# Mutating a minibinder against a bacterial Lon N-terminal domain-containing protein

The binder covered two patches on its target, a bacterial Lon N-terminal domain-containing protein. One was a set of strands mixing hydrophobic and charged side chains, and the other a largely nonpolar surface of loops and helices. The 63-residue binder met them mainly with its second and third helices.

Target sequence: MIVEFPIFGAGIIYFPTELSALRVFEPRYLLLIADAIKQRKTFCVSNNLDEESQVISEVEIIEHRDISNAEQLVLVKCVNLYKTIDIKTDKEYPVCNAEIIIDIGLPPTTDQLNNLQIKIKESLSELIEKGLDIDIPTFEIDTENRILSLWEICSKIPMTMDLRNKLLLSNDISYRFNLLENYLDEIKERTT

Starting binder: RERLREIIDAVLRNNPQFPDASEEEIEEFIEDILEFLSSSGSKKFLEVLEQQYLQVLFNKFRS

Co-folded model of the target and the binder:
């Protein structure tokens, strides 16, 4: 099913469940935000507007505020990933046609997610012992939505941009789980 | 207030949306964020700042 969205070229895309803030200052994007608020609709965020086919994040507006210089600070939460079919820049603000990305494969089991959580705590604890001044992120596994729980893990642990992109660009659930597990194992091996 | 300002400053300077911002622009935005946080009980925005700061510290630690 093809869906039409307003699209905001922000230079980043988000994991489902991820919260982030956007600084909005261009008149076209201020109009996009105003329309989304008024109509209580989502919009999409993309790395750029140049590639006709790319992965983009559907986001909902959580909060917004006028700030200095007629700009806005907009808090968003990613709810889905889409793949663009086309992007049209000849309107009041950019618009795209896109299809929702369907994950393939089986969700990780609860045991797999529990083991991953243990690895996260162990790997980050080792970094804290070596001087990383952070708190270990917390999350709860939703046994009724384990795919979403895996995305929440992605959104909360720190990672390289390369890993972030690999996770965002693949719809293979097993690959996503294995990437995270391998990353955590590499962190632990390097810090032990 | 000073600790929070330091966190916001670190987050903004590592934000790809601010690559060419002047010192005045950064300071003004810091004040905007501080006013937002003090006038609003937005726990979700604070969560965003904490998560972004975690990533900043991680990047510095790795390098």
């Amino acid at each position: 099913m093809i869906v039409e969205f307003p699209i905001f070229g922000a230079g980043i895309i988000y994991f489902p469940t991820e919260l982030s803030a956007l600084r909005v200052f261009e008149p076209r994007y201020l109009l996009l935000i105003a329309d989304a608020i008024k109509q209580r609709k989502t919009f999409c965020v993309s790395n750029n507007l140049d590639e006709e086919s790319q992965v983009i994040s559907e986001v909902e507006i959580i909060e917004h505020r006028d700030i200095s210089n007629a700009e806005q600070l907009v808090l968003v939460k990613c709810v889905n990933l889409y793949k663009t079919i086309d992007i049209k820049t000849d309107k009041e603000y950019p618009v795209c046609n896109a299809e929702i990305i369907i994950d393939i494969g089986l969700p990780p089991t609860t045991d797999q997610l529990n083991n991953l959580q243990i690895k996260i705590k162990e790997s980050l604890s080792e970094l804290i012992e070596k001087g990383l001044d952070i708190d270990i992120p917390t999350f709860e596994i939703d046994t009724e939505n384990r795919i979403l729980s895996l995305w929440e893990i992605c959104s909360k642990i720190p990672m390289t941009m390369d890993l972030r992109n690999k996770l965002l660009l693949s719809n293979d659930i097993s690959y996503r789980f294995n990437l995270l597990e391998n990353y955590l194992d590499e962190i632990k091996e390097r810090t032990t | 207030r000073e600790r929070l300002r330091e966190i916001i400053d670190a987050v903004l300077r590592n934000n790809p949306q601010f690559p060419d911002a002047s010192e005045e622009e950064i300071e003004e935005f810091i004040e905007d964020i501080l006013e937002f946080l003090s006038s609003s009980g937005s726990k979700k925005f604070l969560e965003v700042l904490e998560q972004q700061y975690l990533q900043v510290l991680f990047n510095k630690f790795r390098s």

All structures and mutation effects were inferred from computer predictions, not measured. Each mutant was built from, and compared with, the best design so far, called the baseline.

## Phe36 to Trp and Phe45 to Leu

Binder Phe36, in the second helix, lay against target Glu63 and Arg65, while Phe45, in the third, touched target Ala21 and Leu73. According to the model, substituting Trp and Leu likely enhanced binding. Trp36 kept both partners, hydrogen-bonded to Glu63 and reached Leu73, whereas Leu45 grazed target Leu75. The larger indole and smaller leucine may have complemented each other. Both were carried forward.

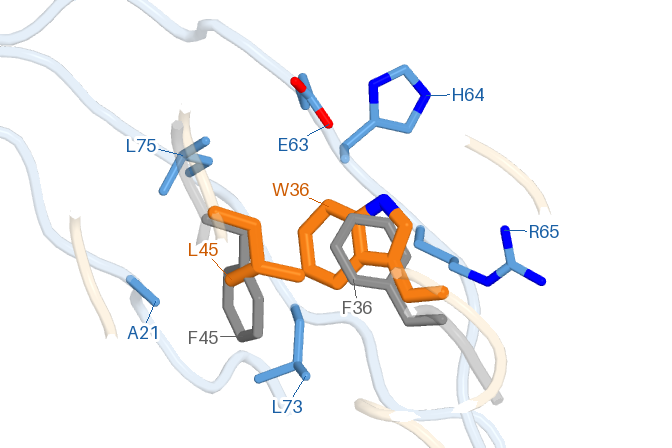
Phe36 to Trp and Phe45 to Leu near target Glu63, Arg65, Leu73 and Leu75, with old side chains gray, new ones orange and target residues blue. Dashes in these pictures mark polar contacts in a single prediction; the text goes by what most predictions agree on, which may be fewer bonds.

## Ala21 to Leu and Val48 to Ile

Binder Ala21, in a loop, had no lasting contact, and Val48 rested on target Leu19, Ser20 and Leu75. Incorporating Leu and Ile was predicted to boost affinity. Leu21 only brushed target Arg23, and Ile48 kept the same partners, perhaps filling the space among them better. Both joined the baseline.

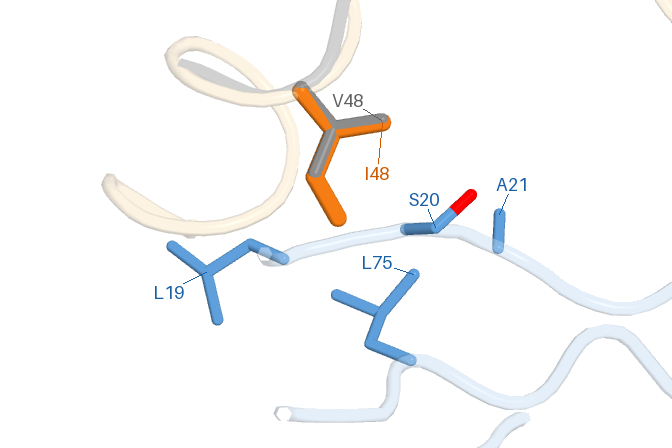
Val48 to Ile beside target Leu19, Ser20 and Leu75.

## Leu45 to Lys and Leu54 to Phe

Binder Leu45 sat against target Leu75, and Leu54 against target Ile134, Pro137 and Pro158. The Lys45/Phe54 mutant was modelled as a far weaker binder than the baseline. Phe54 added target Leu124, while Lys45 traded its packing for a salt bridge to target Glu63. Binder Trp36 and Ser39 lost contacts too, suggesting that the new charge disturbed the strand patch.

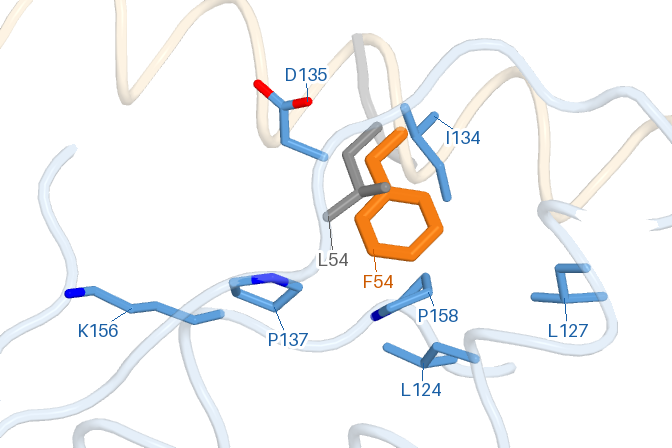
Leu54 to Phe among target Leu124, Ile134, Pro137 and Pro158.

## Asp32 to Ser and Gln55 to Leu

Binder Asp32 touched target Ile67 and hydrogen-bonded to Ser68; binder Gln55 touched target Pro158 and bonded to the Met159 backbone. With Ser and Leu in their places, predicted binding was essentially untouched. Ser32 bonded to the Ile67 backbone, and Leu55 kept only the packing, so neither residue's original hydrogen bonding seemed essential. The baseline stood.

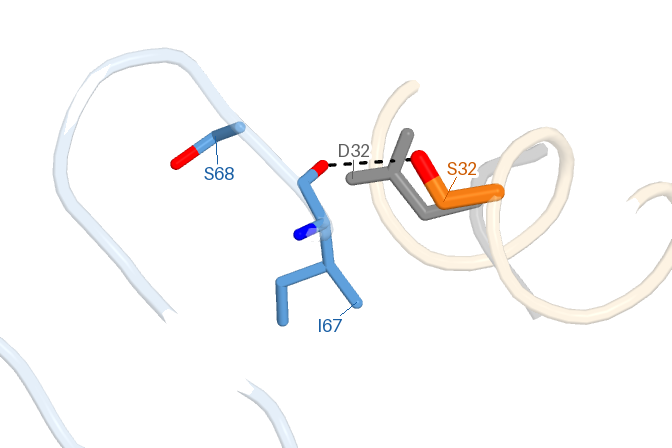
Asp32 to Ser beside target Ile67 and Ser68.

## Gln51 to Arg and Arg62 to Phe

In the binder's third helix, Gln51 bonded to the backbone of target Lys156, and Arg62 touched target Thr160. The model indicated that Arg51 and Phe62 together likely had little effect on binding. Arg51 exchanged its hydrogen bond for a salt bridge to target Glu18, and Phe62 reached target Leu127, Ile187, Arg190 and Thr191. These contacts did not explain the lack of gain, and neither mutation was kept.

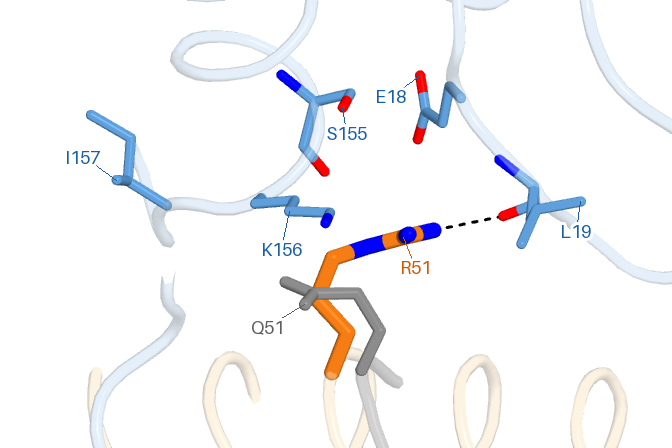
Gln51 to Arg near target Glu18 and Lys156.

## Gln55 to Ser and Phe61 to Tyr

Binder Gln55 met target Pro158 and Met159, while Phe61 covered target Leu127, Lys130, Gly131 and Leu132. Introducing Ser and Tyr was expected to reduce affinity. Ser55 scarcely reached Pro158, and Tyr61 retained only Leu132. Serine may have been too short, or the tyrosine hydroxyl ill suited to a nonpolar site.

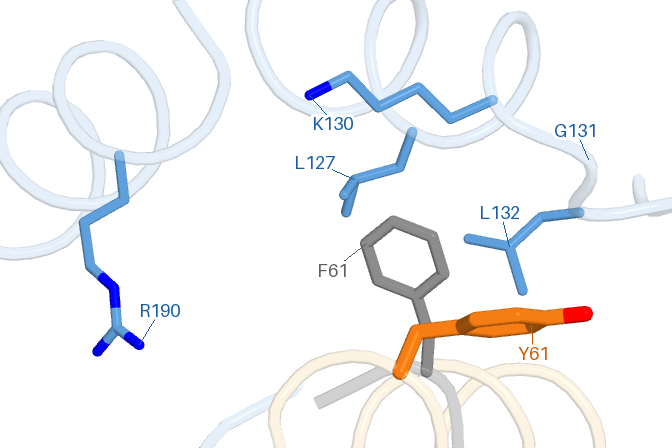
Phe61 to Tyr near target Leu127, Lys130 and Leu132.

## Leu21 to Glu and Leu54 to Tyr

Binder Leu21 skimmed target Arg23, and Leu54 lay on target Ile134, Pro137 and Pro158. The Glu21/Tyr54 mutant was little different from the baseline in computed binding. Glu21 formed a salt bridge with Arg23, while Tyr54 left both prolines and hydrogen-bonded to target Asp135. Polar gains may have offset lost packing, and the baseline stayed.

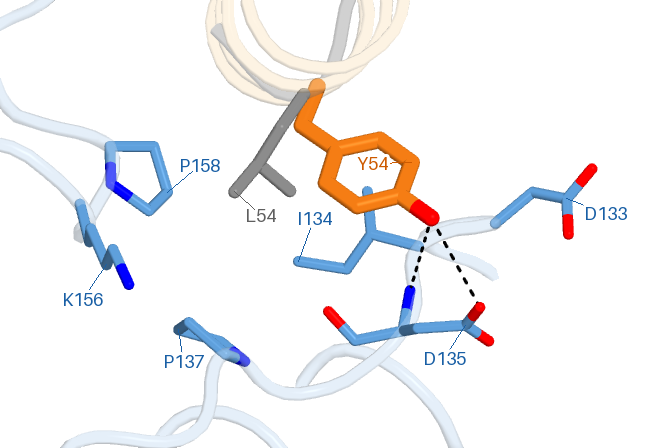
Leu54 to Tyr near target Ile134, Asp135 and Pro137.

## Asp32 to His and Gln51 to Arg

Binder Asp32 and Gln51 hydrogen-bonded to target Ser68 and Lys156, respectively. Were His and Arg substituted, the model suggested, binding would probably be unaffected. His32 bonded to the target Ile67 backbone, and Arg51 again paired with target Glu18. These looked like even exchanges of polar contacts, and neither was retained.

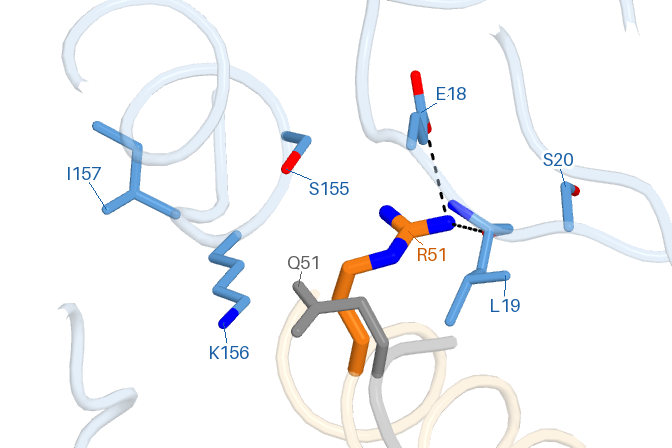
Gln51 to Arg with target Glu18, Ser155 and Lys156.

## Glu47 to Ile and Phe61 to Val

Binder Glu47 leaned on target Leu19, and Phe61 on target Leu127 and Lys130 through Leu132. Going by the model, Ile and Val likely left binding about the same. Ile47 hardly touched Leu19, and Val61 held only Leu127, so a small hydrophobic group apparently sufficed at 61 in this pairing. The baseline was unchanged.

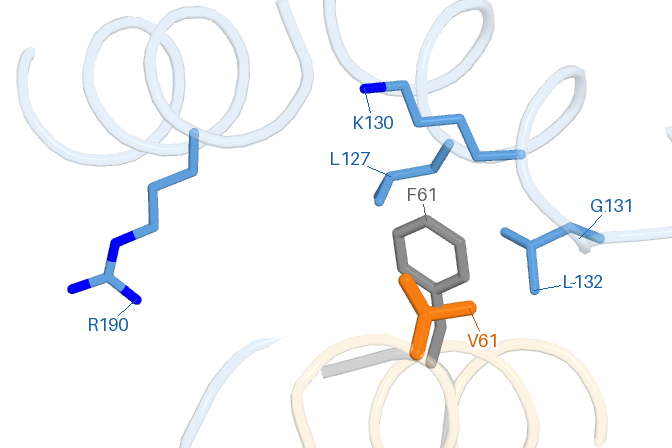
Phe61 to Val near target Leu127 and Leu132.

## Leu45 to Asn and Arg62 to His

Binder Leu45 contacted target Leu75, and Arg62 target Thr160. Incorporating Asn and His was predicted to reduce affinity sharply. His62 just grazed target Arg190. Asn45 left Leu75 and hydrogen-bonded to target Glu63, which lost its bond to binder Ser42. Since position 62 had tolerated replacement before, polarity at 45 was the likelier cause.

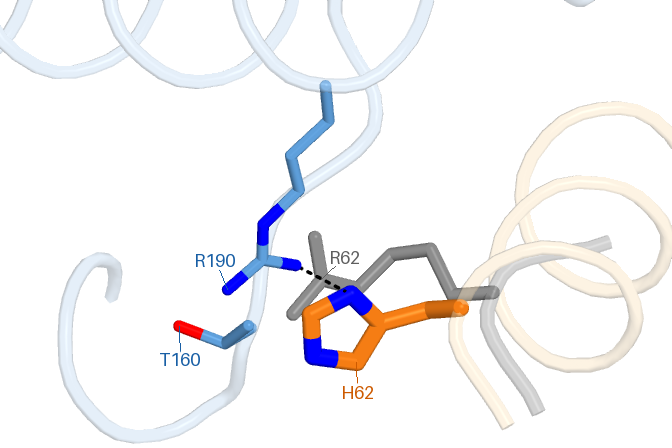
Arg62 to His near target Thr160 and Arg190.

## Asp32 to Ala and Leu45 to Arg

Binder Asp32 engaged target Ile67 and Ser68, and Leu45 target Leu75. The Ala32/Arg45 mutant was a much weaker predicted binder than the baseline. Ala32 still touched Ile67, but Arg45 formed a salt bridge with target Glu63, and binder Ser39 and Ser42 lost their hydrogen bonds to the target. Again, a polar residue at 45 seemed to sacrifice packing and unsettle its neighbors.

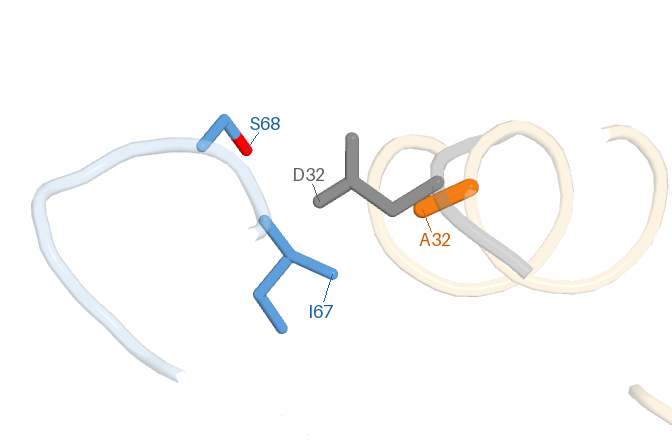
Asp32 to Ala beside target Ile67 and Ser68.

## Asp32 to Leu and Ile48 to His

Binder Asp32 bordered target Ile67 and Ser68, while Ile48 nestled among target Leu19, Ser20 and Leu75. With Leu and His installed, modelled binding was largely unaltered. Leu32 kept only Ile67. His48 preserved its packing and bonded to the backbone of target Leu19 and Ala21, which perhaps compensated for its polarity. Neither mutation was adopted.

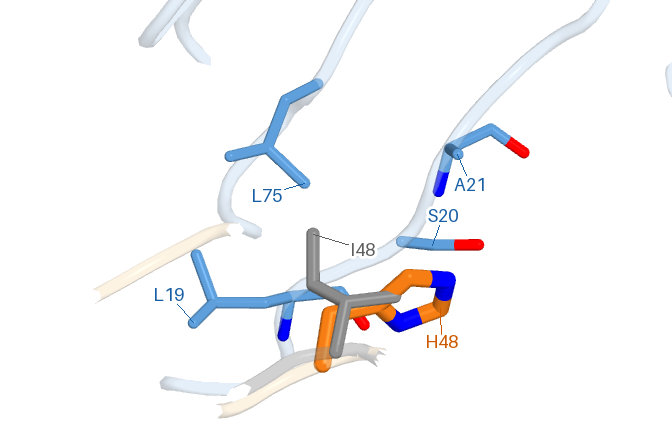
Ile48 to His among target Leu19, Ser20, Ala21 and Leu75.

## Gln17 to Met and Trp36 to His

Binder loop residue Gln17 touched target Ile12 and bonded to target Tyr14 and Ala21; Trp36 spanned target Glu63 through Arg65, Leu73 and Leu75. By the model's account, Met and His likely made little difference to binding. Met17 lay on Ile12 and Tyr14. His36 bonded to Glu63 and touched Arg65 and Leu73, plausibly mimicking the indole. The baseline remained.

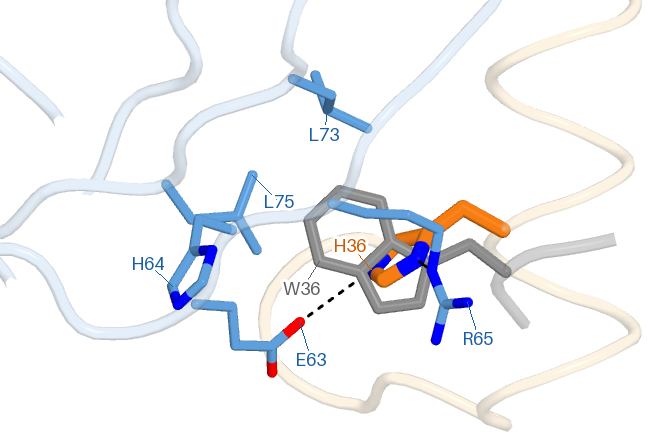
Trp36 to His near target Glu63, Arg65 and Leu73.

## Gln51 to His and Phe61 to Gly

Binder Gln51 bonded to target Lys156, and Phe61 covered the target surface around Leu127 and Leu132. Introducing His and Gly was computed to lower affinity. His51 shifted its hydrogen bond to the target Ser155 backbone, while Gly61 made no steady contact. Glycine, which removes packing and destabilizes helices, was the more plausible cause.

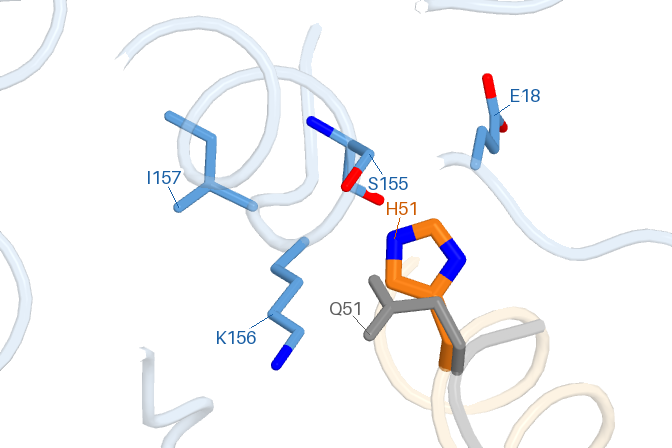
Gln51 to His near target Ser155 and Lys156.

## Gln17 to Gly and Arg62 to Asn

Binder Gln17 contacted target Ile12, Tyr14 and Ala21, and Arg62 met target Thr160. The Gly17/Asn62 mutant roughly matched the baseline in predicted binding and was not kept. Gly17 only brushed Ile12, and Asn62 had no lasting partner, suggesting that both original side chains contributed little.

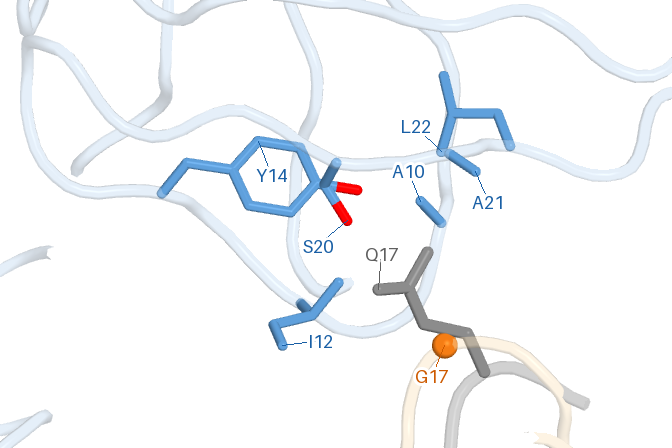
Gln17 to Gly near target Ile12, Tyr14 and Ala21.

## Phe29 to Val and Asp32 to Lys

In the binder's second helix, Phe29 touched target Arg23 and Ile67, and Asp32 engaged target Ile67 and Ser68. With Val and Lys substituted, the model indicated, binding would probably be improved. Both new residues touched only Ile67, but binder Gln17 gained backbone hydrogen bonding with Arg23, and binder Phe18 reached Ile67. Removing the bulky ring may have let that loop settle closer, although neither mutation was tested alone. Both were carried forward.

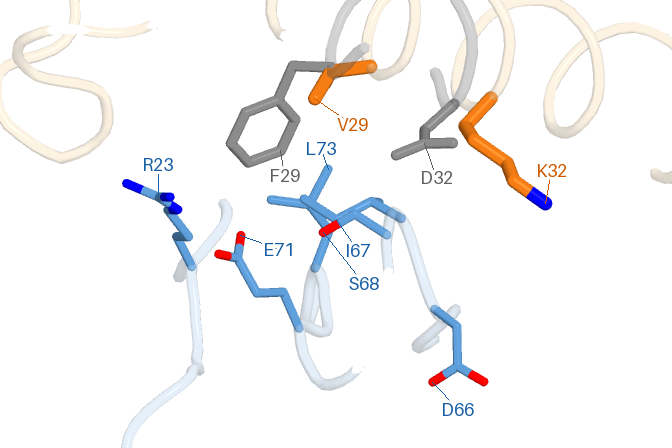
Phe29 to Val and Asp32 to Lys near target Arg23, Ile67 and Ser68.

## What the target wanted from a binder

The best design combined Leu21, Val29, Lys32, Trp36, Leu45 and Ile48. It was predicted to bind far better than the starting binder, with a confidently modelled interface.

Final binder: RERLREIIDAVLRNNPQFPDLSEEEIEEVIEKILEWLSSSGSKKLLEILEQQYLQVLFNKFRS

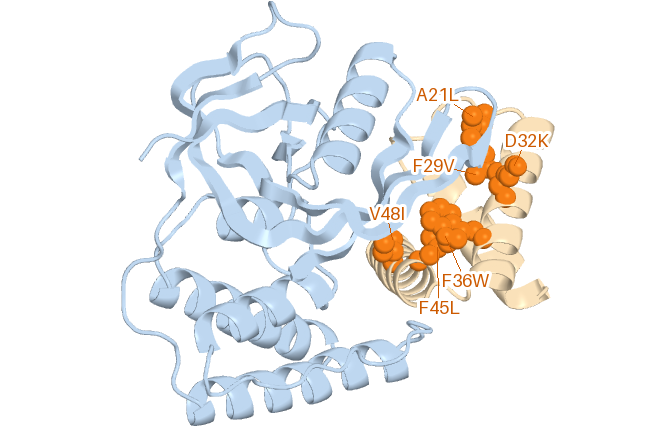
The final complex, with the target pale blue, the binder pale orange and mutated side chains as orange spheres.

On the strands, the predictions favored a hydrogen-bonding ring at binder position 36, beside target Glu63, and residues at 45 and 48 that packed against target Leu75. The clearest thing to avoid was polarity at 45: every mutant carrying Lys, Asn or Arg there fared far worse, although each had a second mutation. Near target Ile67, Val29 with Lys32 was preferred, while position 32 tolerated varied chemistry.

On the other patch, the favored designs kept hydrophobic binder residues Leu54, Leu57, Phe58 and Phe61 against target Leu127, Ile134 and Pro158, though 57 and 58 were never varied. Mutants with Tyr or Gly at 61 lost ground, whereas the one with Val did not. Binder positions 17, 51 and 62 appeared permissive, and no mutant that added a salt bridge improved predicted binding.